Side-chain changes in a nanobody against a Chitinophaga HPt domain-containing protein

The target, an HPt domain-containing protein from Chitinophaga: MRNSAEKLRQLANVATPAYSFEYLLLVSAGDYKFLKEIASMYLDALLEYVNSCRQLAADKDLDTLKHQTHKIATSFKSLGMDYLQPCFDQIKHTGAWDNATNDSINILINTAENNVPLVRKDLDL

The starting binder, a nanobody (VHH) of 115 residues: QLQLVESGGGLVQAGGSMRLSCAASRNIAGFVVGWHRQAPGKQRELVAKIFRTVTRYADSVKGRFTISRDNTKNTVYLQMNSLKVEDTAVYYCAAFDFDLPKEYWGQGTQVTVSS

Predicted structure:
Amino acid sequence: MRNSAEKLRQLANVATPAYSFEYLLLVSAGDYKFLKEIASMYLDALLEYVNSCRQLAADKDLDTLKHQTHKIATSFKSLGMDYLQPCFDQIKHTGAWDNATNDSINILINTAENNVPLVRKDLDL
Amino acid sequence: QLQLVESGGGLVQAGGSMRLSCAASRNIAGFVVGWHRQAPGKQRELVAKIFRTVTRYADSVKGRFTISRDNTKNTVYLQMNSLKVEDTAVYYCAAFDFDLPKEYWGQGTQVTVSS
């Protein structure tokens, strides 16, 4: 069984532009098991969002896309993915399911699919 | 500014049950909220905490205490069952807003468990 204090120190030193643990470290306040459970909640939400986006794109359901993207933004940002803000903004303000909307969705899907497994590995999930 | 007001404390016999409430003056859905306790002559210790749907408990209370929240009432609860004399303490509600950041504490409510 790994030392929780040692693992918390390792997470503080993860220096990747793709995601970070700064927010989760703050929220967990030194409780590594709490951090892992909170992260699992966010990771599950990201994967559910990715799956939903595929169906929404097939249906071109813009209203549902806007609602779910607004809801998921916190999960992305809590894992240090604030650089996705332009995608959230584009979807928020678009009046139609256009090429820019498809580009935004693809960026969100690809980012989640690439980063979720890496975050899980870093947290021993 | 956030105010936290605990209620529900008092005297209870060992083996009994008691429910504490922590009423917040505004929406705390995004906060980590917890119950801490301090027995005479001891350091304050975490009892339970909740963030969204995720909960954590001190080992000494697992299976006996349950933390829950009702976001429509801005209230967090601690249901305490199978109370023991060693549960006697002042119980404090605390909430942490990590956007500021800032930590808020209530004034506490006394729980006394008699044998």

The site is a mostly helical surface where the target's Y23, L26, V27, F34, I38 and M41 form a hydrophobic patch, bordered by its charged D31, K33 and E37. Residues are numbered sequentially along each chain, without an antibody numbering scheme. All structures and binding effects described here are computed, and none has been measured.

At the start, the binder's CDR1 places V32 against target V27 and F34. From CDR2, K49 and R56 form salt bridges with target D31, while F51, R52 and V54 cover much of the hydrophobic patch. From CDR3, F96 and F98 reach the end formed by target Y23, L26 and V27. Each trial is made from, and compared with, the best design so far, called the parent sequence.

Trial 1 makes K49F and F96L, and the predicted verdict is a large loss. In the parent sequence, binder K49 pairs with target D31 and lies against F34, while binder F96 touches target L26. The variant has no reliable pose, so its new contacts are unknown. Replacing a positive charge beside an aspartate with a bulky ring is a plausible cost, but the two changes cannot be separated.

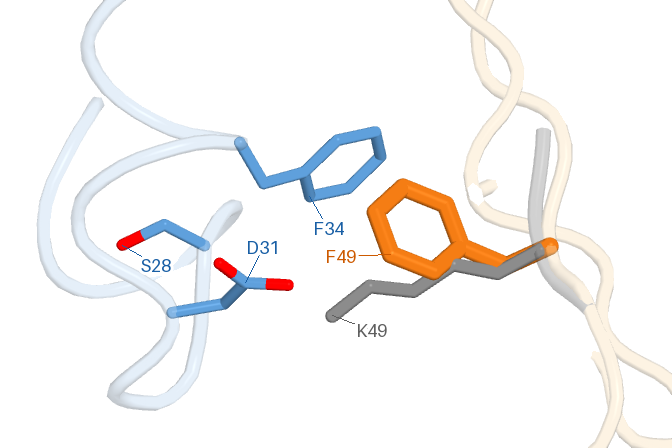
K49F is overlaid on the parent pose near target S28, D31 and F34, with the old side chain gray, the new one orange and target residues blue. The close-ups each come from a single predicted structure, whose polar contacts are dashed; only those that persist from model to model count as bonds in the text.

Trial 2 combines F96I and F98V. According to the prediction, this variant binds about as well as the parent sequence, which is retained. Binder I96 loses the contact with target L26, but binder V98 reaches L26 while still touching Y23 and V27. The two effects may offset each other, and position 98 appears able to cover this surface without an aromatic ring.

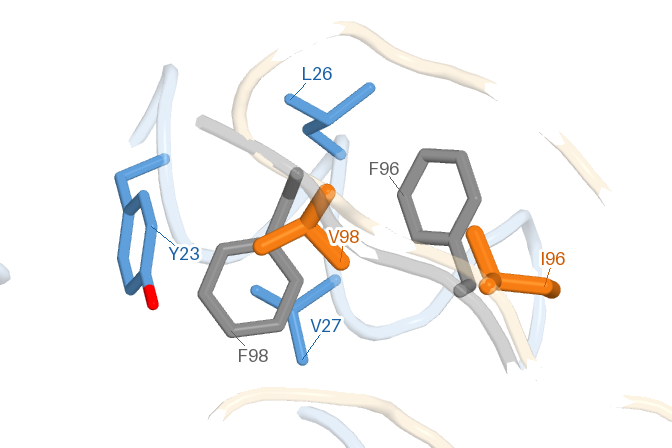
F96I and F98V are shown with target Y23, L26 and V27.

For the binder carrying F98Y, in trial 3, predicted association is favored over that of the parent sequence. The tyrosine keeps the ring's contacts with target Y23 and V27, extends to L26 and forms a hydrogen bond with Y23. Binder F96 also picks up target A29. The hydroxyl probably helps by adding a polar interaction without sacrificing hydrophobic contact. F98Y is carried forward.

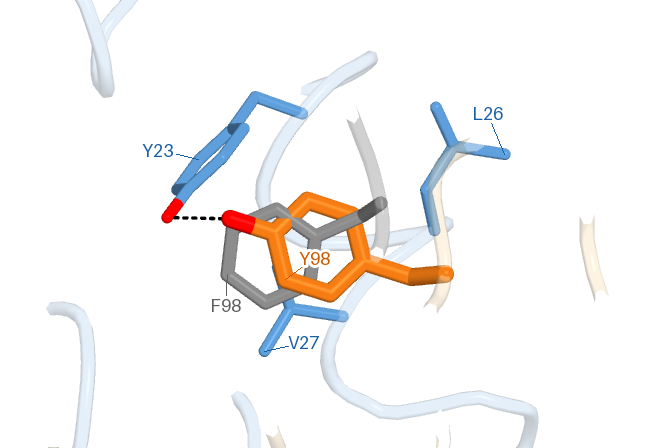
F98Y is shown beside target Y23, L26 and V27.

Trial 4 introduces R52I and P101N, and the variant's computed affinity rises above that of the parent sequence. Binder position 52 rests on target M41 before and after, and isoleucine may suit that nonpolar neighbor better than a long, charged arginine. Binder position 101, in CDR3, has no lasting contact with the target as either residue. The contacts point toward R52I, though an effect of P101N on loop shape cannot be excluded. Both changes are kept.

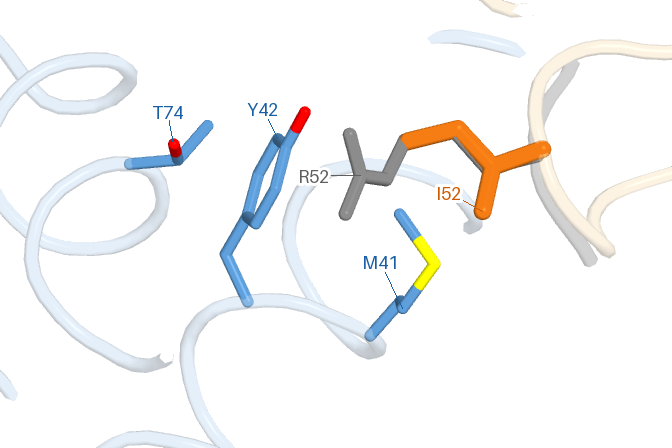
R52I is shown with target M41, Y42 and T74.

Once I52L and R56S are made in trial 5, the binder is expected to grip the target far more loosely than the parent sequence does. Binder L52 keeps target M41 and adds Y42. Binder R56 had a salt bridge to target D31 and lay along K33 and F34, whereas serine offers a hydrogen bond to D31 and touches F34. Binder V32 also shifts from target F34 to V27. Losing the long side chain at 56 may matter, but either change could contribute.

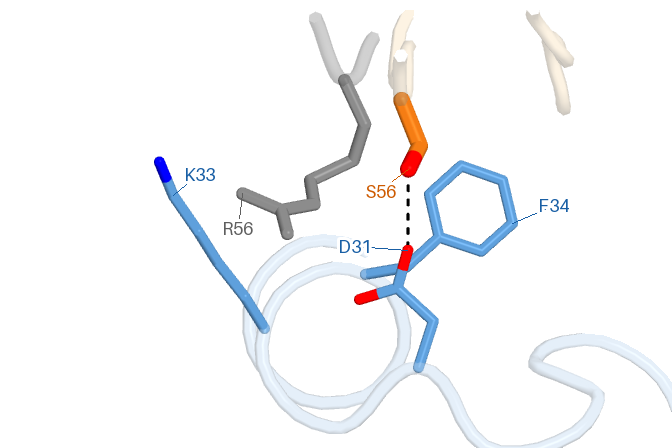
R56S is shown with target D31, K33 and F34.

Trial 6 evaluates F96Y, and the predicted effect on binding is neutral. Binder F96 only grazes target L26, V27 and A29 in the parent sequence. The tyrosine settles against A29, while binder Y98 loses target L26. This looks like an even exchange of peripheral contacts, and the change is not kept.

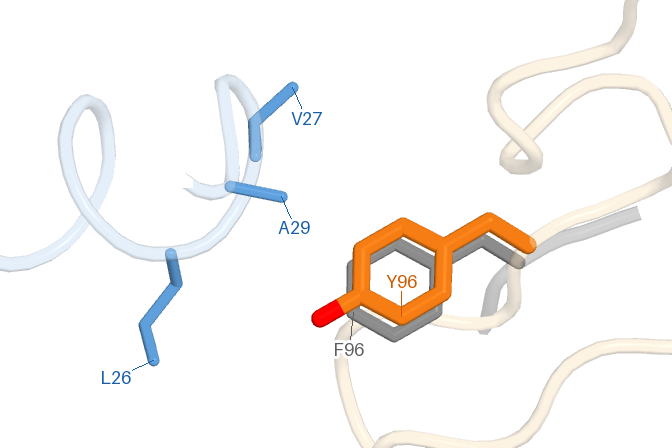
F96Y is shown near target L26, V27 and A29.

Trial 7 pairs K49F with F96R, and the computed verdict is a large loss. Binder K49 again gives up the charge that paired with target D31, and arginine replaces a ring that brushed the nonpolar target residues L26, V27 and A29. The variant cannot be placed on the target with confidence. K49F is shared with trial 1, which makes it a suspect without isolating it.

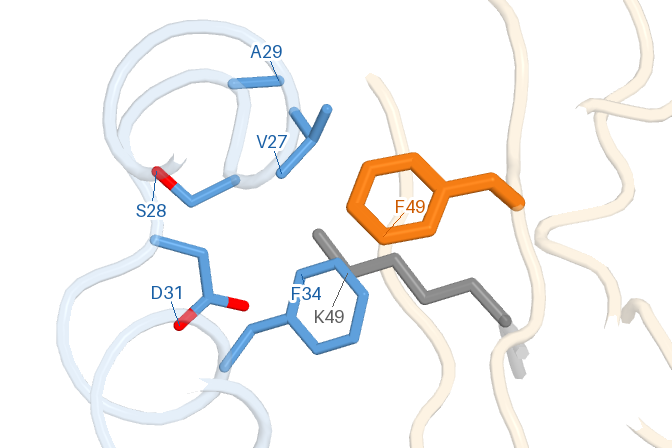
K49F is shown among target V27, S28, A29, D31 and F34.

Trial 8 makes R56S alone, and according to the prediction it binds worse than the parent sequence. Serine still touches target F34 but loses the salt bridge to D31 and the contact with K33, and binder V32 loses target F34. Removing a positive charge from beside target K33 apparently does not compensate. The loss is smaller than in trial 5, suggesting that I52L added to the cost there despite its extra contact.

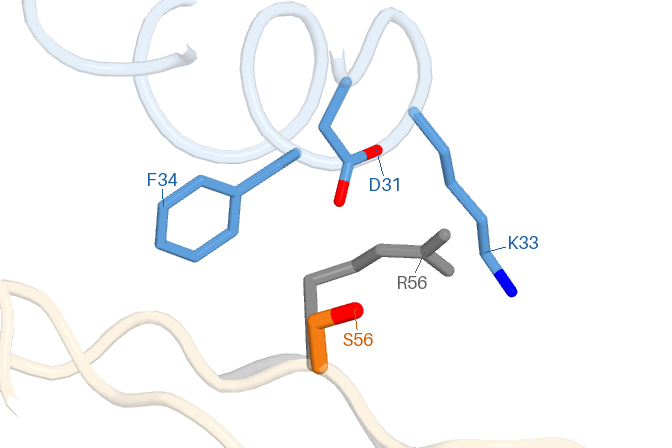
R56S is shown beside target D31, K33 and F34.

For the binder carrying Y98K, in trial 9, modelled association is disfavored relative to the parent sequence. Tyrosine had a hydrogen bond to target Y23 and covered Y23, L26 and V27, of which lysine retains only V27. Binder F96 gains target L26, seemingly too little to make up the difference. A flexible, charged side chain is probably a poor match for this largely nonpolar stretch of helix.

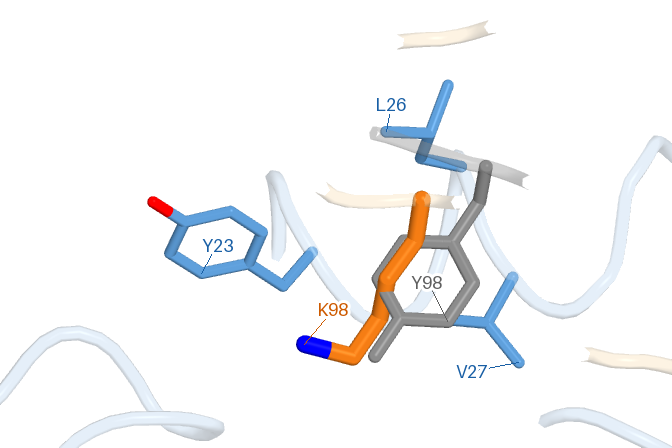
Y98K is shown with target Y23, L26 and V27.

Trial 10 combines K49F and F51R, and predicted affinity sinks far below that of the parent sequence. Binder F51 had sat on target V27, F34 and I38, in the middle of the hydrophobic patch, where a charge would be costly to bury. The salt bridge from binder K49 to target D31 is removed at the same time. Either could explain the result, and no dependable pose emerges to distinguish them.

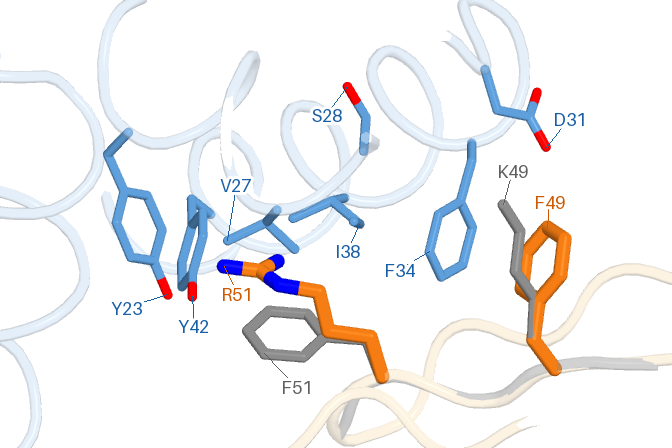
K49F and F51R are overlaid on the parent pose with target Y23, V27, S28, D31, F34, I38 and Y42.

With K49R and F96M made in trial 11, the binder is predicted to hold the target far more loosely than the parent sequence does. Arginine preserves the charge that binder K49 presented to target D31, and methionine replaces a ring that only skimmed the target, yet the variant has no trustworthy pose. The larger head of arginine may fit poorly beside target D31 and F34, although F96M may also contribute.

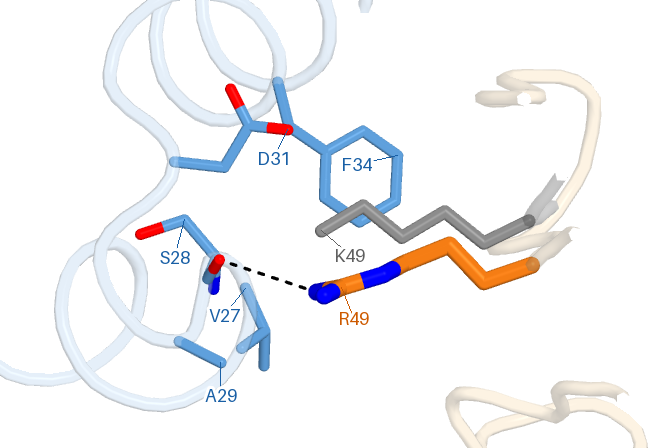
K49R is shown among target V27, S28, A29, D31 and F34.

Trial 12 evaluates R56M with Y98P, and the predicted effect on binding is favorable. Binder M56 lies against target D31 and F34, giving up the salt bridge but also the like charge near K33. Binder P98 keeps target Y23 and V27, without the hydrogen bond or the L26 contact. Elsewhere, binder F51 gains target Y23, binder I52 gains target Y42, and binder V32 moves from target F34 to V27.

Methionine may supply the length that serine lacked, and the compact proline may let the binder settle differently on the patch. Neither change is tried alone, so the gain belongs to the pair, and both are carried forward.

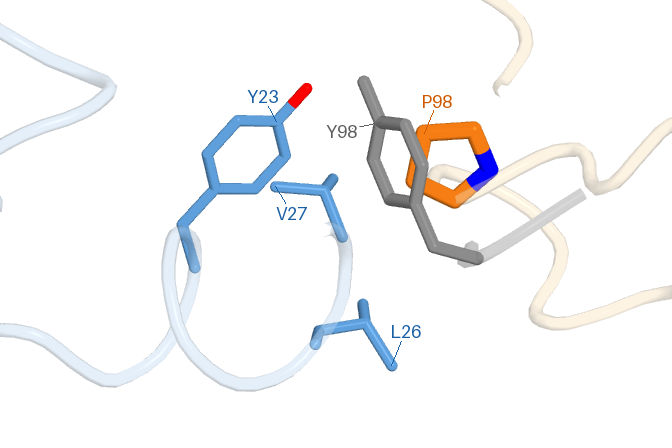
Y98P is shown beside target Y23, L26 and V27.

Trial 13 makes V32M, and the predicted verdict is a large loss. Binder V32 touches target V27 in the parent sequence, whereas methionine touches F34 instead. That exchange alone does not explain the size of the loss. A short, branched side chain may fit this space in a way that a longer one cannot.

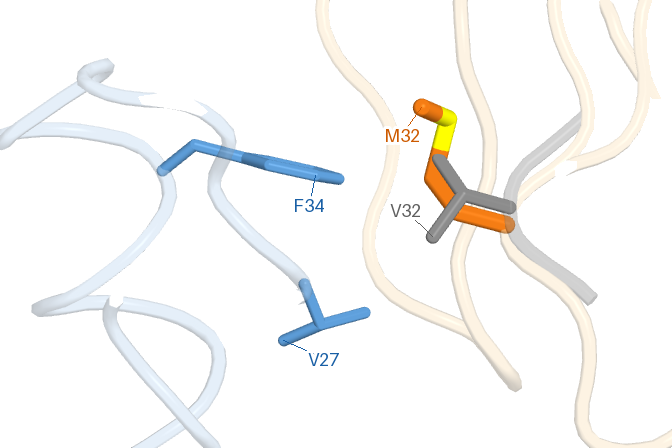
V32M is shown with target V27 and F34.

Trial 14 makes V54T, and the prediction has it binding far worse than the parent sequence. Binder V54 touches target F34, E37, I38 and M41, and threonine keeps all but M41. The two side chains are close in shape, with a hydroxyl replacing a methyl, so the likely cost is placing a polar group against a mostly hydrophobic surface.

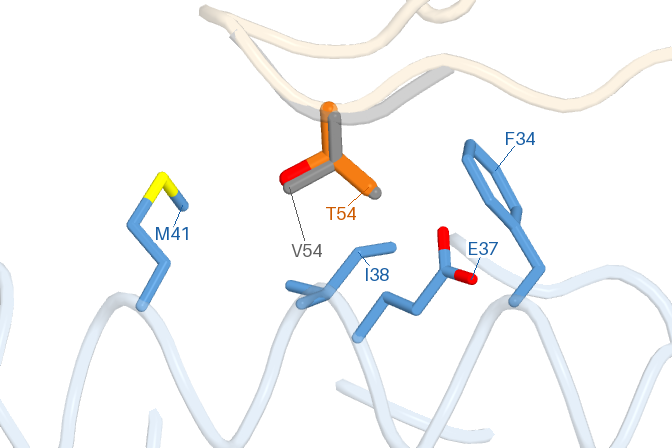
V54T is shown with target F34, E37, I38 and M41.

For the binder carrying F51W, in trial 15, computed association is strongly disfavored relative to the parent sequence. Binder F51 is surrounded by target Y23, V27, F34 and I38, and the tryptophan variant yields no reliable placement. Because the side chain remains aromatic, its greater bulk is the likeliest problem.

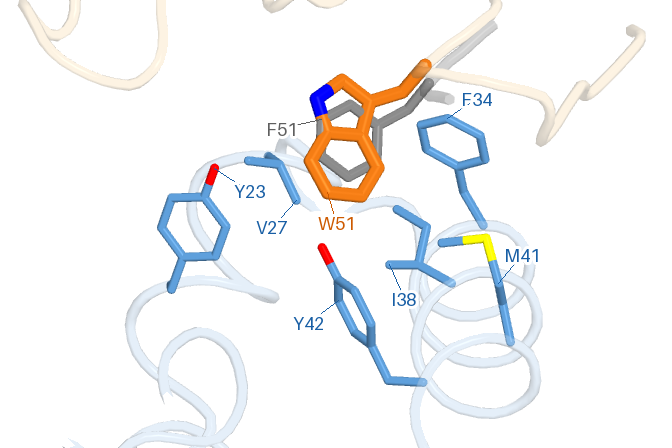
F51W is shown among target Y23, V27, F34, I38, M41 and Y42.

Trial 16 makes F96I, and expected affinity falls below that of the parent sequence. Binder F96 rests on target L26, while isoleucine finds no steady partner. Binder I52 also loses target Y42, although binder K49 gains contact with target D31. The same change was part of a neutral pair in trial 2, perhaps because binder V98 covered target L26 there, which P98 does not.

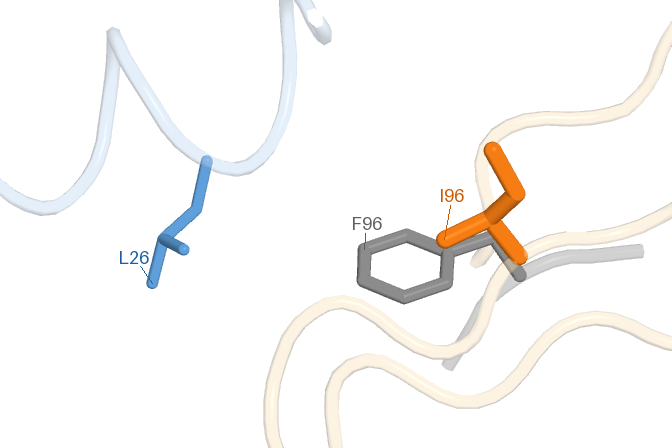
F96I is shown beside target L26.

The best design overall is the variant from trial 12: QLQLVESGGGLVQAGGSMRLSCAASRNIAGFVVGWHRQAPGKQRELVAKIFITVTMYADSVKGRFTISRDNTKNTVYLQMNSLKVEDTAVYYCAAFDPDLNKEYWGQGTQVTVSS

It differs from the start by R52I, R56M, F98P and P101N, and is predicted to bind far better. Confidence in its modelled interface is moderate.

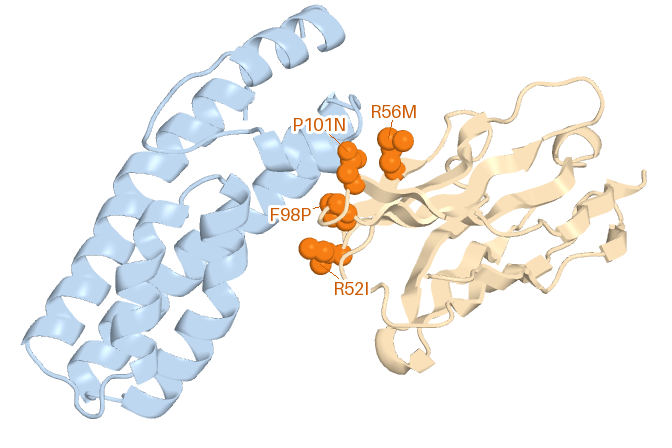
The whole final complex is shown with the target pale blue, the binder pale orange and the side chains that differ from the start as orange spheres.

The predictions favor closely sized nonpolar side chains over the target's hydrophobic patch. On the binder, that means valine at 32 against target V27, phenylalanine at 51 among target Y23, V27, F34 and I38, and valine at 54 along target F34, E37, I38 and M41. Extra length at 32, extra bulk at 51 and a hydroxyl at 54 each bring a large predicted loss. Isoleucine is the best-supported choice at binder position 52, against target M41 and Y42, though the evidence comes from paired changes.

Near target D31, the predictions favor keeping binder K49, which in the final model touches target F34 and forms a hydrogen bond to the backbone of S28. Every variant replacing it fares far worse, always alongside a second change. Binder position 56 appears to want a long side chain that need not be charged: serine is disfavored, while methionine does well together with proline at 98.

In CDR3, the predictions favor covering target Y23, L26 and V27 with binder positions 96 and 98 between them. Tyrosine, or proline alongside M56, suits position 98, and lysine is best avoided. With proline there, phenylalanine is favored over isoleucine at 96, probably because it reaches target L26.